Engineer: How does an antibody grip a surface where charged arginines lie close to hydrophobic side chains? The target is a bacterial HTH arsR-type domain-containing protein, and the binder is an Fv.

Target: MRDYSNMEANVEQAVELLKAMGNQHRLMILCVLQEEELSVSQLNERFPIPQSSLSQHLAWLRRAGFVKTRREAQTIYYRLDNDAVIDIIAMLHKHYCAD

Starting design: VH: DVQLQESGPSLVKPSQTLSLTCSVTGDSITSIFWSWIRKFPGNRLEYMGFVNLFTNTWYNPSLKSRISITRDTSKNQYYLDLNSVTTEDTATYYCANDDDGYWGQGTLVTVSA VL: DIVLTQSPATLSVTPGNSVSLSCRASQSIEGLLHWYQQKSHESPRLLIKYTEERASGIPSRFSGSGSGTDFTLSINSVETEDFGMYFCQQDEDDNETFGGGTKLEIK

Structure prediction before any mutation:
């Protein structure tokens, strides 16, 4: 935190990451994916939004680099693929989804 | 409103690198995906790739290792480099933000000996 | 790659009539399909995103529908400013492709 020359660029990326995660549906998707790799159908079983809306959020998350895909036959599976996103989701899970 | 403007050479020789700049102005608080698309003679569109605010990129496999898309946040610009061009790379090149569907005016680049 | 086939290649219409433009995907997609309009000497303009969601400022005479492999752009009561090229685009699984386009022209 002592190097001011990097601060403005890094803050912008951090702000945009937090804004991206500040969508209720995207945050729920990321929380569910922290435990396992899931398909669109499997995610849709876990929470009740239209499957088309879920697919739109997953496409956005993939393009953002927050999730990664793996194709198995005709099915696409999603998993978290960003260290910062993983860490933030773990912290939020600890505070709001206590076991 | 976001405005995008392409700049760069209009004529490039075969085997050279095509380098274009997209200058972005305006407030685009919701847009993080910045892309290059080209339109060939005959109205065929090709999505070339994107760069995002988080520095992730995606490139069309047809362009493989020839393409590089980068961003300079201090200048509010992003760039296209296309290596080893041929006459088949002659096209109108557009920069665009994908989230809001804003495109630049496009710049015609001709590849000719 | 997912191939998008647009038909017809050219559609002639008298202003005031309604038309439908087809985009067919080579394999099923999750509705991640967008429609663009490009008039002569202009940049493309987003009309419809995600199959049916009109972009900001797009008149209600434009609508989209479809699922799986078959998608349609409908224009109710075509106006003279609507003539030009129409393209579909898909964004499935890091596979960004455009259709070949449909030219809408005055009859």
């Amino acid at each position: 935190m002592r190097d001011y020359s990097n601060m403005e660029a890094n803050v912008e990326q951090a702000v945009e990451l937090l804004k991206a995660m500040g969508n209720q549906h995207r945050l729920m998707i990321l929380c569910v994916l922290q435990e396992e790799e899931l398909s669109v159908s499997q995610l849709n079983e876990r929470f009740p939004i239209p499957q088309s809306s879920l697919s739109q959020h997953l496409a956005w998350l993939r393009r953002a680099g927050f999730v990664k895909t793996r194709r198995e036959a005709q099915t696409i599976y999603y998993r978290l693929d960003n260290d910062a996103v993983i860490d933030i989701i773990a912290m939020l899970h600890k505070h709001y989804c206590a076991d | 409103d976001v405005q995008l403007q392409e700049s760069g050479p209009s004529l490039v020789k075969p085997s050279q690198t095509l380098s274009l700049t997209c200058s972005v102005t305006g407030d685009s608080i919701t847009s993080i995906f910045w892309s290059w698309i080209r339109k060939f003679p005959g109205n065929r569109l090709e999505y070339m790739g994107f760069v995002n605010l988080f520095t992730n990129t995606w490139y069309n496999p047809s362009l493989k290792s020839r393409i590089s898309i980068t961003r300079d946040t201090s200048k509010n610009q992003y760039y296209l480099d296309l290596n080893s061009v041929t006459t088949e790379d002659t096209a109108t090149y557009y920069c665009a933000n994908d989230d809001d569907g804003y495109w630049g005016q496009g710049t015609l680049v001709t590849v000719s000996a | 790659d997912i191939v998008l086939t647009q038909s017809p290649a050219t559609l002639s219409v008298t202003p005031g009539n309604s038309v439908s433009l087809s985009c067919r995907a080579s394999q099923s997609i999750e509705g991640l399909l967008h429609w663009y309009q490009q008039k002569s000497h202009e940049s493309p303009r987003l009309l419809i995103k995600y199959t049916e969601e009109r972009a900001s400022g797009i008149p209600s005479r434009f609508s989209g529908s479809g699922s799986g492999t078959d998608f349609t752009l409908s224009i109710n009561s075509v106006e003279t400013e609507d003539f030009g090229m129409y393209f579909c685009q898909q964004d499935e699984d890091d596979n960004e492709t455009f259709g070949g386009g449909t030219k809408l022209e005055i009859k």

Analyst: Every structure and outcome here is predicted, not measured. Binder residues carry HC or LC for heavy or light chain, numbered sequentially along each; unprefixed residues are the target's.

Engineer: HC N52->L with HC F54->T would impair recognition. True?

Analyst: True, predicted recognition is impaired. HC L52 touches A64 but loses a hydrogen bond to the R63 backbone. HC T54 hydrogen-bonds to E16, giving up the ring's contacts with L17, A64 and F66, and the pose shifts. The start remains the working design.

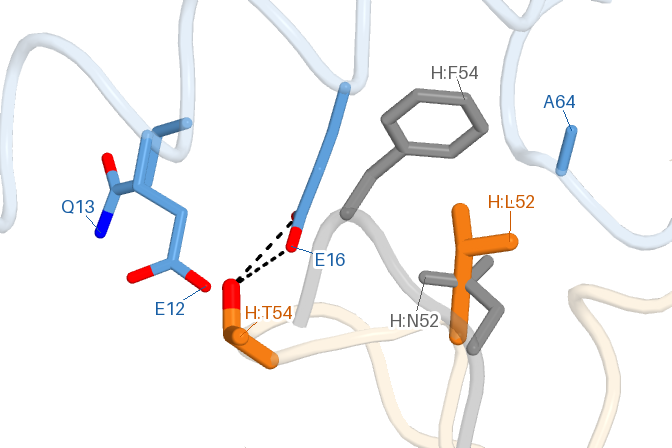
HC N52->L and HC F54->T near E16 and A64, with the old binder overlaid on the new pose: old side chains gray, new orange, target blue. Dashes in these pictures mark polar contacts in a single prediction; only those that persist from model to model count as bonds in the text.

Engineer: Suppose HC F50->Q and LC D94->Y were present. Would the binder be poorer?

Analyst: No, predicted about as good, so neither stays. HC Q50 trades packing against R63 for a hydrogen bond to its backbone. LC Y94 likewise trades a salt bridge for a backbone bond at R62. These exchanges may balance.

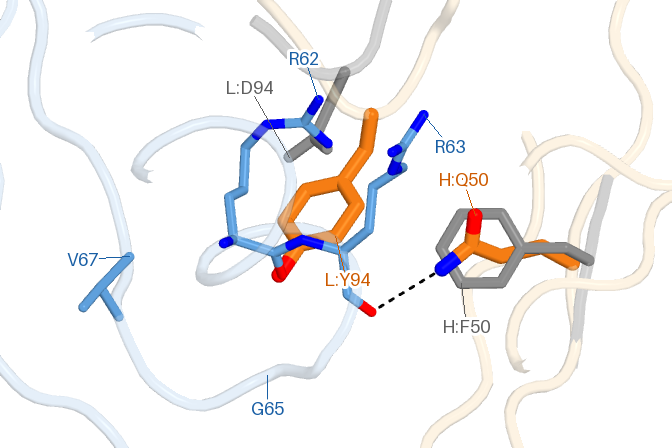
HC F50->Q and LC D94->Y beside R62 and R63.

Engineer: Is the mutant with HC F50->Y and LC D91->V the better binder?

Analyst: Yes, predicted far better, and it becomes the working design. LC V91 gives up salt bridges to R62 and R63 but keeps the backbone bond to R62 and the packing against R63. HC Y50 only grazes those arginines, where phenylalanine rested on R63. With other acids nearby, valine may spare the cost of burying another charge, though neither mutation is tested alone.

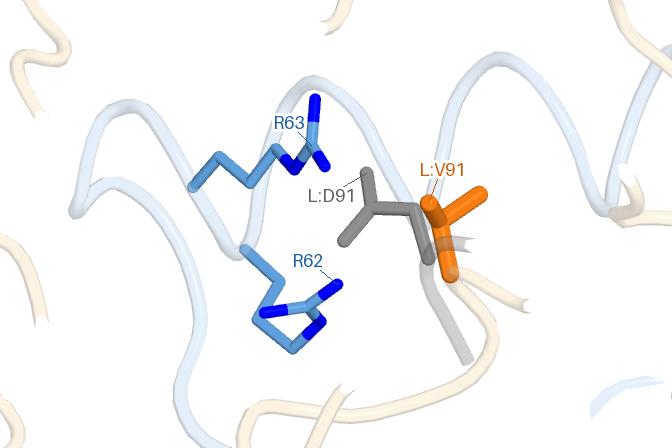
LC D91->V beside R62 and R63.

Engineer: Evaluate HC F33->I, HC D98->S and LC D93->E: better, worse or equivalent?

Analyst: A worse binder, as modelled. HC I33 adds contacts with W60 and A64, but HC S98 loses the R63 salt bridge. LC E93 lets go of R71 and I76, and LC E92 also loses its bridge to R71. Weaker charge pairing may outweigh the added packing.

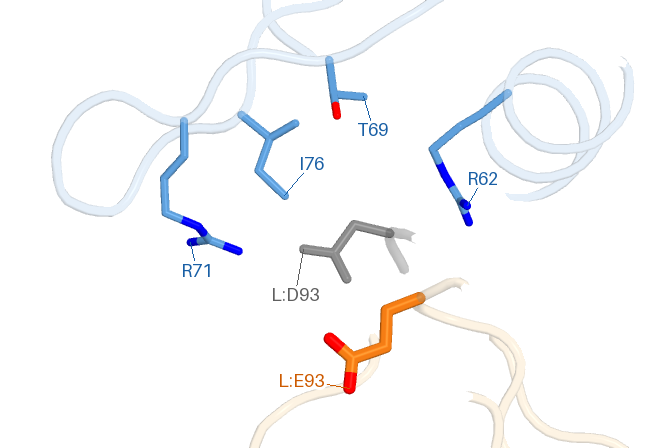
LC D93->E with R62, R71 and I76.

Engineer: Describe the change in predicted affinity from LC D93->Q with LC D94->E.

Analyst: Predicted affinity falls sharply. LC E94 preserves the R62 bridge, but neutral LC Q93 loses the R71 bridge, the R62 bond and the I76 contact. Bridges from LC E92 to R71 and HC D99 to R63 also disappear, suggesting a wider disturbance.

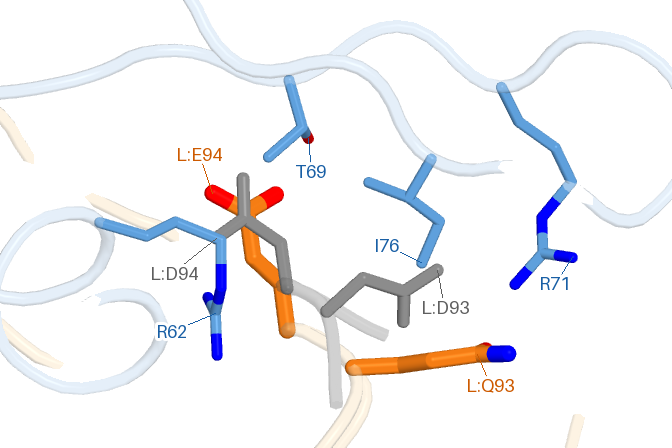
LC D93->Q and LC D94->E near R62 and R71.

Engineer: HC I29->G, HC I32->M and HC F54->N would impair recognition. True?

Analyst: True, predicted recognition suffers. HC position 29 stays peripheral, and HC M32 adds E16 and F66 to its contacts. Polar HC N54, however, loses the ring's packing against L17, G65, F66 and N82, plausibly leaving hydrophobic surface poorly covered.

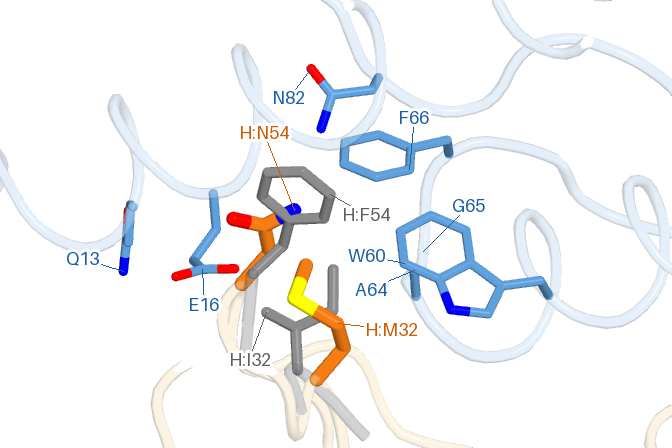
HC I32->M and HC F54->N near E16, W60 and F66.

Engineer: Suppose HC L53->F, HC D98->S and LC E92->V were present. A poorer binder?

Analyst: No, a better one by prediction, and all three join the working design. HC F53 lies against E16 and L17, where leucine met Q13 and E16. LC V92 keeps I76 and gains a backbone bond to R62. The bridges from HC D98 to R63 and LC E92 to R71 go, so both seem dispensable here.

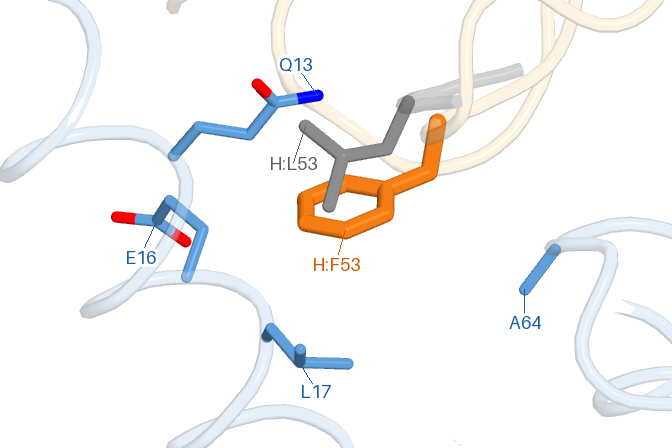
HC L53->F beside Q13, E16 and L17.

Engineer: Is the mutant with LC E53->R and LC D93->E the better binder?

Analyst: No, predicted comparable, and it is set aside. LC R53 turns a glancing contact with Q56 into a hydrogen bond, while LC E93 keeps the R71 bridge but loses the backbone bond to R62. Gain and loss may cancel.

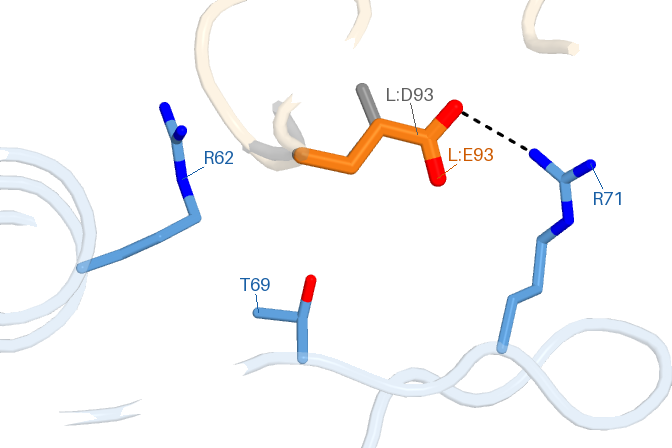
LC D93->E with R62, T69 and R71.

Engineer: Evaluate HC F33->I with LC D93->E: better, worse or equivalent?

Analyst: Equivalent in the predictions, so the working design stands. Isoleucine rests against R63 as phenylalanine did, and glutamate retains both the R62 bond and the R71 bridge. Each appears to do its predecessor's job.

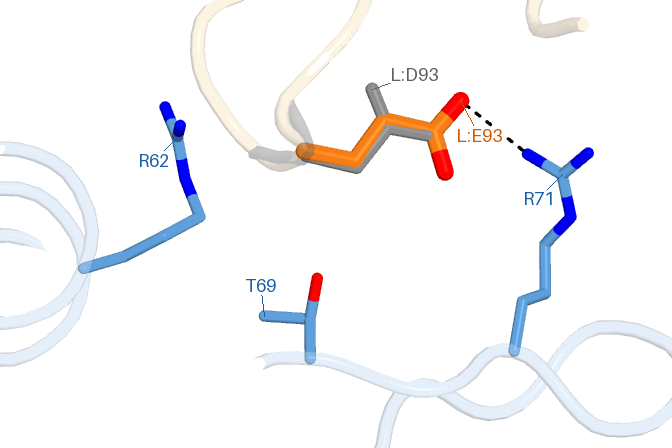
LC D93->E near R62 and R71.

Engineer: Describe how predicted affinity responds to LC V91->Y with LC D94->W.

Analyst: Predicted affinity falls steeply. LC Y91 keeps valine's contacts and adds A59, but LC W94 loses the R62 bridge, and LC V92 loses its backbone bond there. Two large rings may crowd this loop. Lost charge alone is a doubtful explanation, since LC Y94 is tolerated in an earlier mutant.

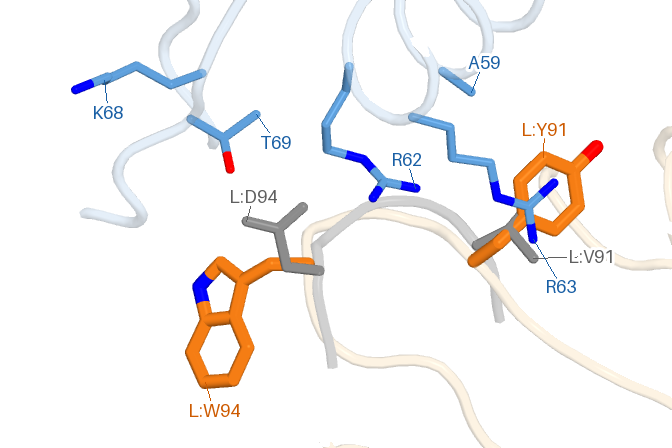
LC V91->Y and LC D94->W near A59, R62 and R63.

Engineer: HC T30->A, LC G31->M and LC A55->D would impair recognition. True?

Analyst: True, recognition is expected to weaken. None of these positions holds a stable target contact before or after, so direct contacts do not explain it. The effect may be indirect: LC E30 loses hydrogen bonds to S55 and Y78, although LC S28 gains others.

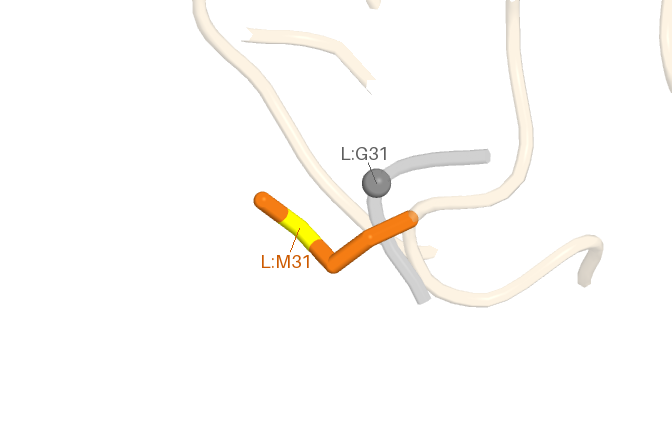
LC G31->M, with no target residue close enough to draw.

Engineer: Suppose HC N52->Q and HC D99->Q were present. Would the binder be poorer?

Analyst: Yes, predicted poorer. HC Q52 keeps A64 and adds bonds to the R62 and R63 backbones, while HC Q99 replaces the R63 salt bridge with a neutral hydrogen bond and packing. That charge may matter more than the added bonds.

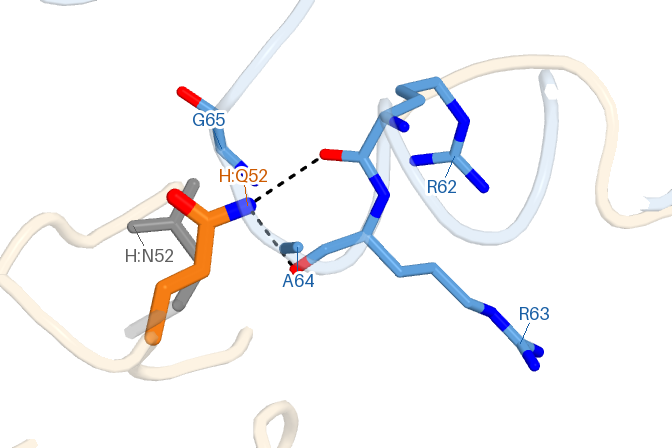
HC N52->Q beside R62, R63 and A64.

Engineer: Is the mutant with HC F54->W and LC L32->P the better binder?

Analyst: No, predicted comparable, so neither is kept. HC W54 still covers L17, A64 and F66, exchanging G65, N82 and V85 for Q13 and E16. LC P32 retains S55 but loses Q56 and A59. Preserved hydrophobic cover may explain the tolerance.

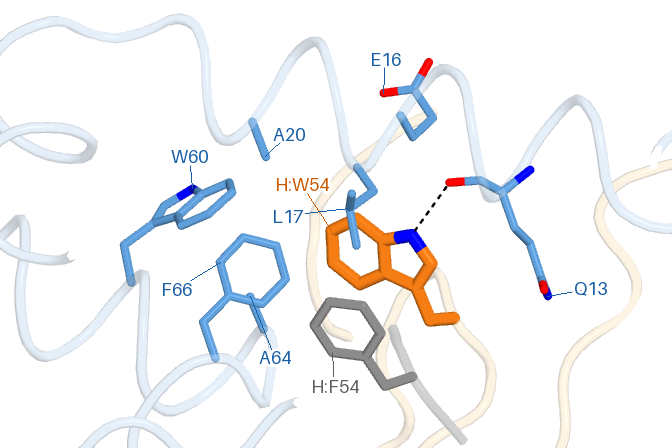
HC F54->W among Q13, L17, A64 and F66.

Engineer: Evaluate HC F54->L with LC D93->E: better, worse or equivalent?

Analyst: A better binder, as computed, and both enter the working design. HC L54 keeps only L17 from the ring's contacts and adds a backbone bond to Q13. HC F53 now reaches A20, and HC N52 bonds to the R63 and A64 backbones. LC E93 keeps its interactions and adds packing against R71. Leucine may let the HC loop settle, since earlier mutants with LC E93 show no gain, but neither mutation is isolated.

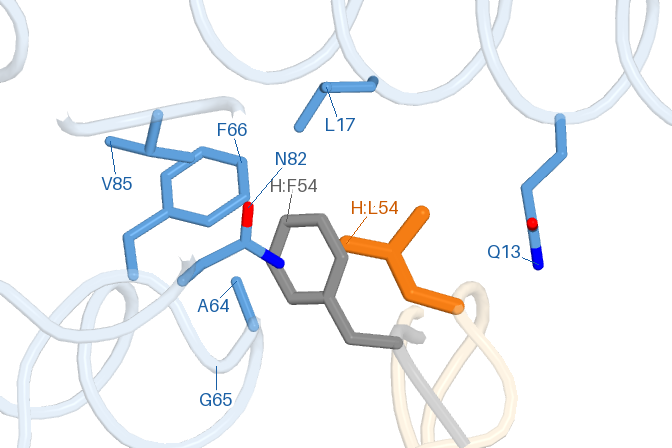
HC F54->L near Q13, L17 and F66.

Engineer: Describe the change in predicted affinity from HC F53->E, LC E30->K and LC Y50->M.

Analyst: Predicted affinity drops greatly, and the binder cannot be placed reliably, so new contacts are unknown. Beforehand, HC F53 covers E16, A20, A64 and F66, LC E30 bonds to S55 and Y78, and LC Y50 meets Q56. An acid near E16 and a lysine facing an arginine-rich surface could both be repelled.

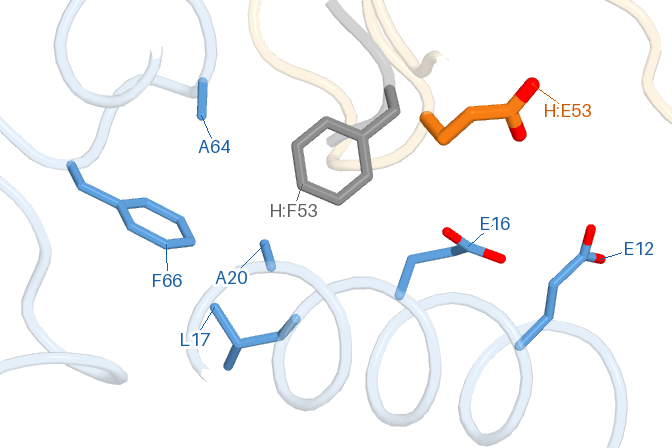
HC F53->E with E16, A20, A64 and F66.

Engineer: HC I32->Y, LC E30->G and LC E96->D would impair recognition. True?

Analyst: True, and the predicted loss is large. HC Y32 loses isoleucine's hold on W60, R63 and A64. LC G30 has no side chain to reach V40 or bond with S55 and Y78. LC D96 keeps its bridges to R62 and R63, making the other two mutations likelier causes.

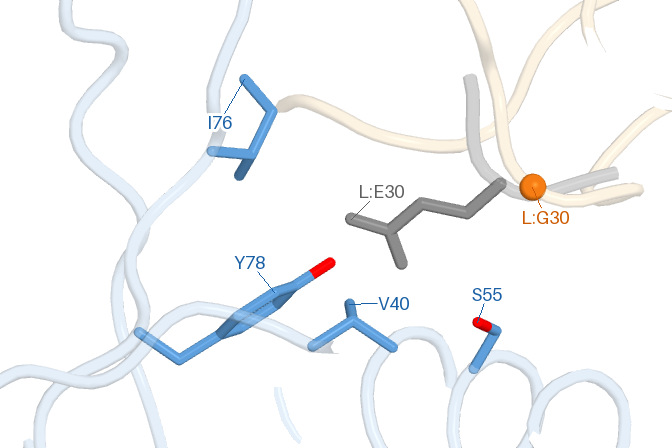
LC E30->G with V40, S55 and Y78.

Engineer: Which design comes out best overall?

Analyst: The one carrying HC F50->Y, HC L53->F, HC F54->L, HC D98->S, LC D91->V, LC E92->V and LC D93->E. It is predicted to bind far better than the start, with a confidently modelled interface.

Final design: VH: DVQLQESGPSLVKPSQTLSLTCSVTGDSITSIFWSWIRKFPGNRLEYMGYVNFLTNTWYNPSLKSRISITRDTSKNQYYLDLNSVTTEDTATYYCANSDDGYWGQGTLVTVSA VL: DIVLTQSPATLSVTPGNSVSLSCRASQSIEGLLHWYQQKSHESPRLLIKYTEERASGIPSRFSGSGSGTDFTLSINSVETEDFGMYFCQQVVEDNETFGGGTKLEIK

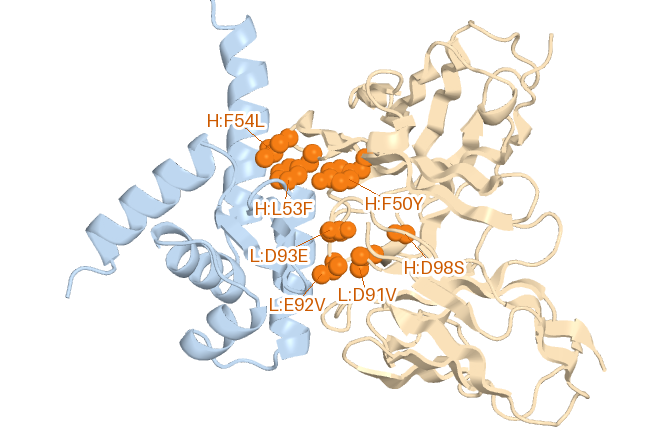
The final complex, target pale blue and binder pale orange, with changed side chains as orange spheres.

Engineer: What does this target want from a binder?

Analyst: The predictions favor selectively placed acids: HC D99 and LC E96 for R63, LC D94 and LC E96 for R62, and an acid at LC position 93 for R71. Beside them, compact LC V91 and LC V92 pack against R63 and I76 while their backbones bond to R62.

They also favor hydrophobic side chains at HC positions 32, 53 and 54, covering W60, A64, F66, A20 and L17, with hydrogen bonds from HC N52 to the target backbone and from LC E30 to S55 and Y78.

Because mutations come in groups, the warnings are inferences: avoid polar residues at HC positions 53 and 54, paired bulky rings at LC positions 91 and 94, neutralizing HC position 99 or LC position 93, and removing LC E30.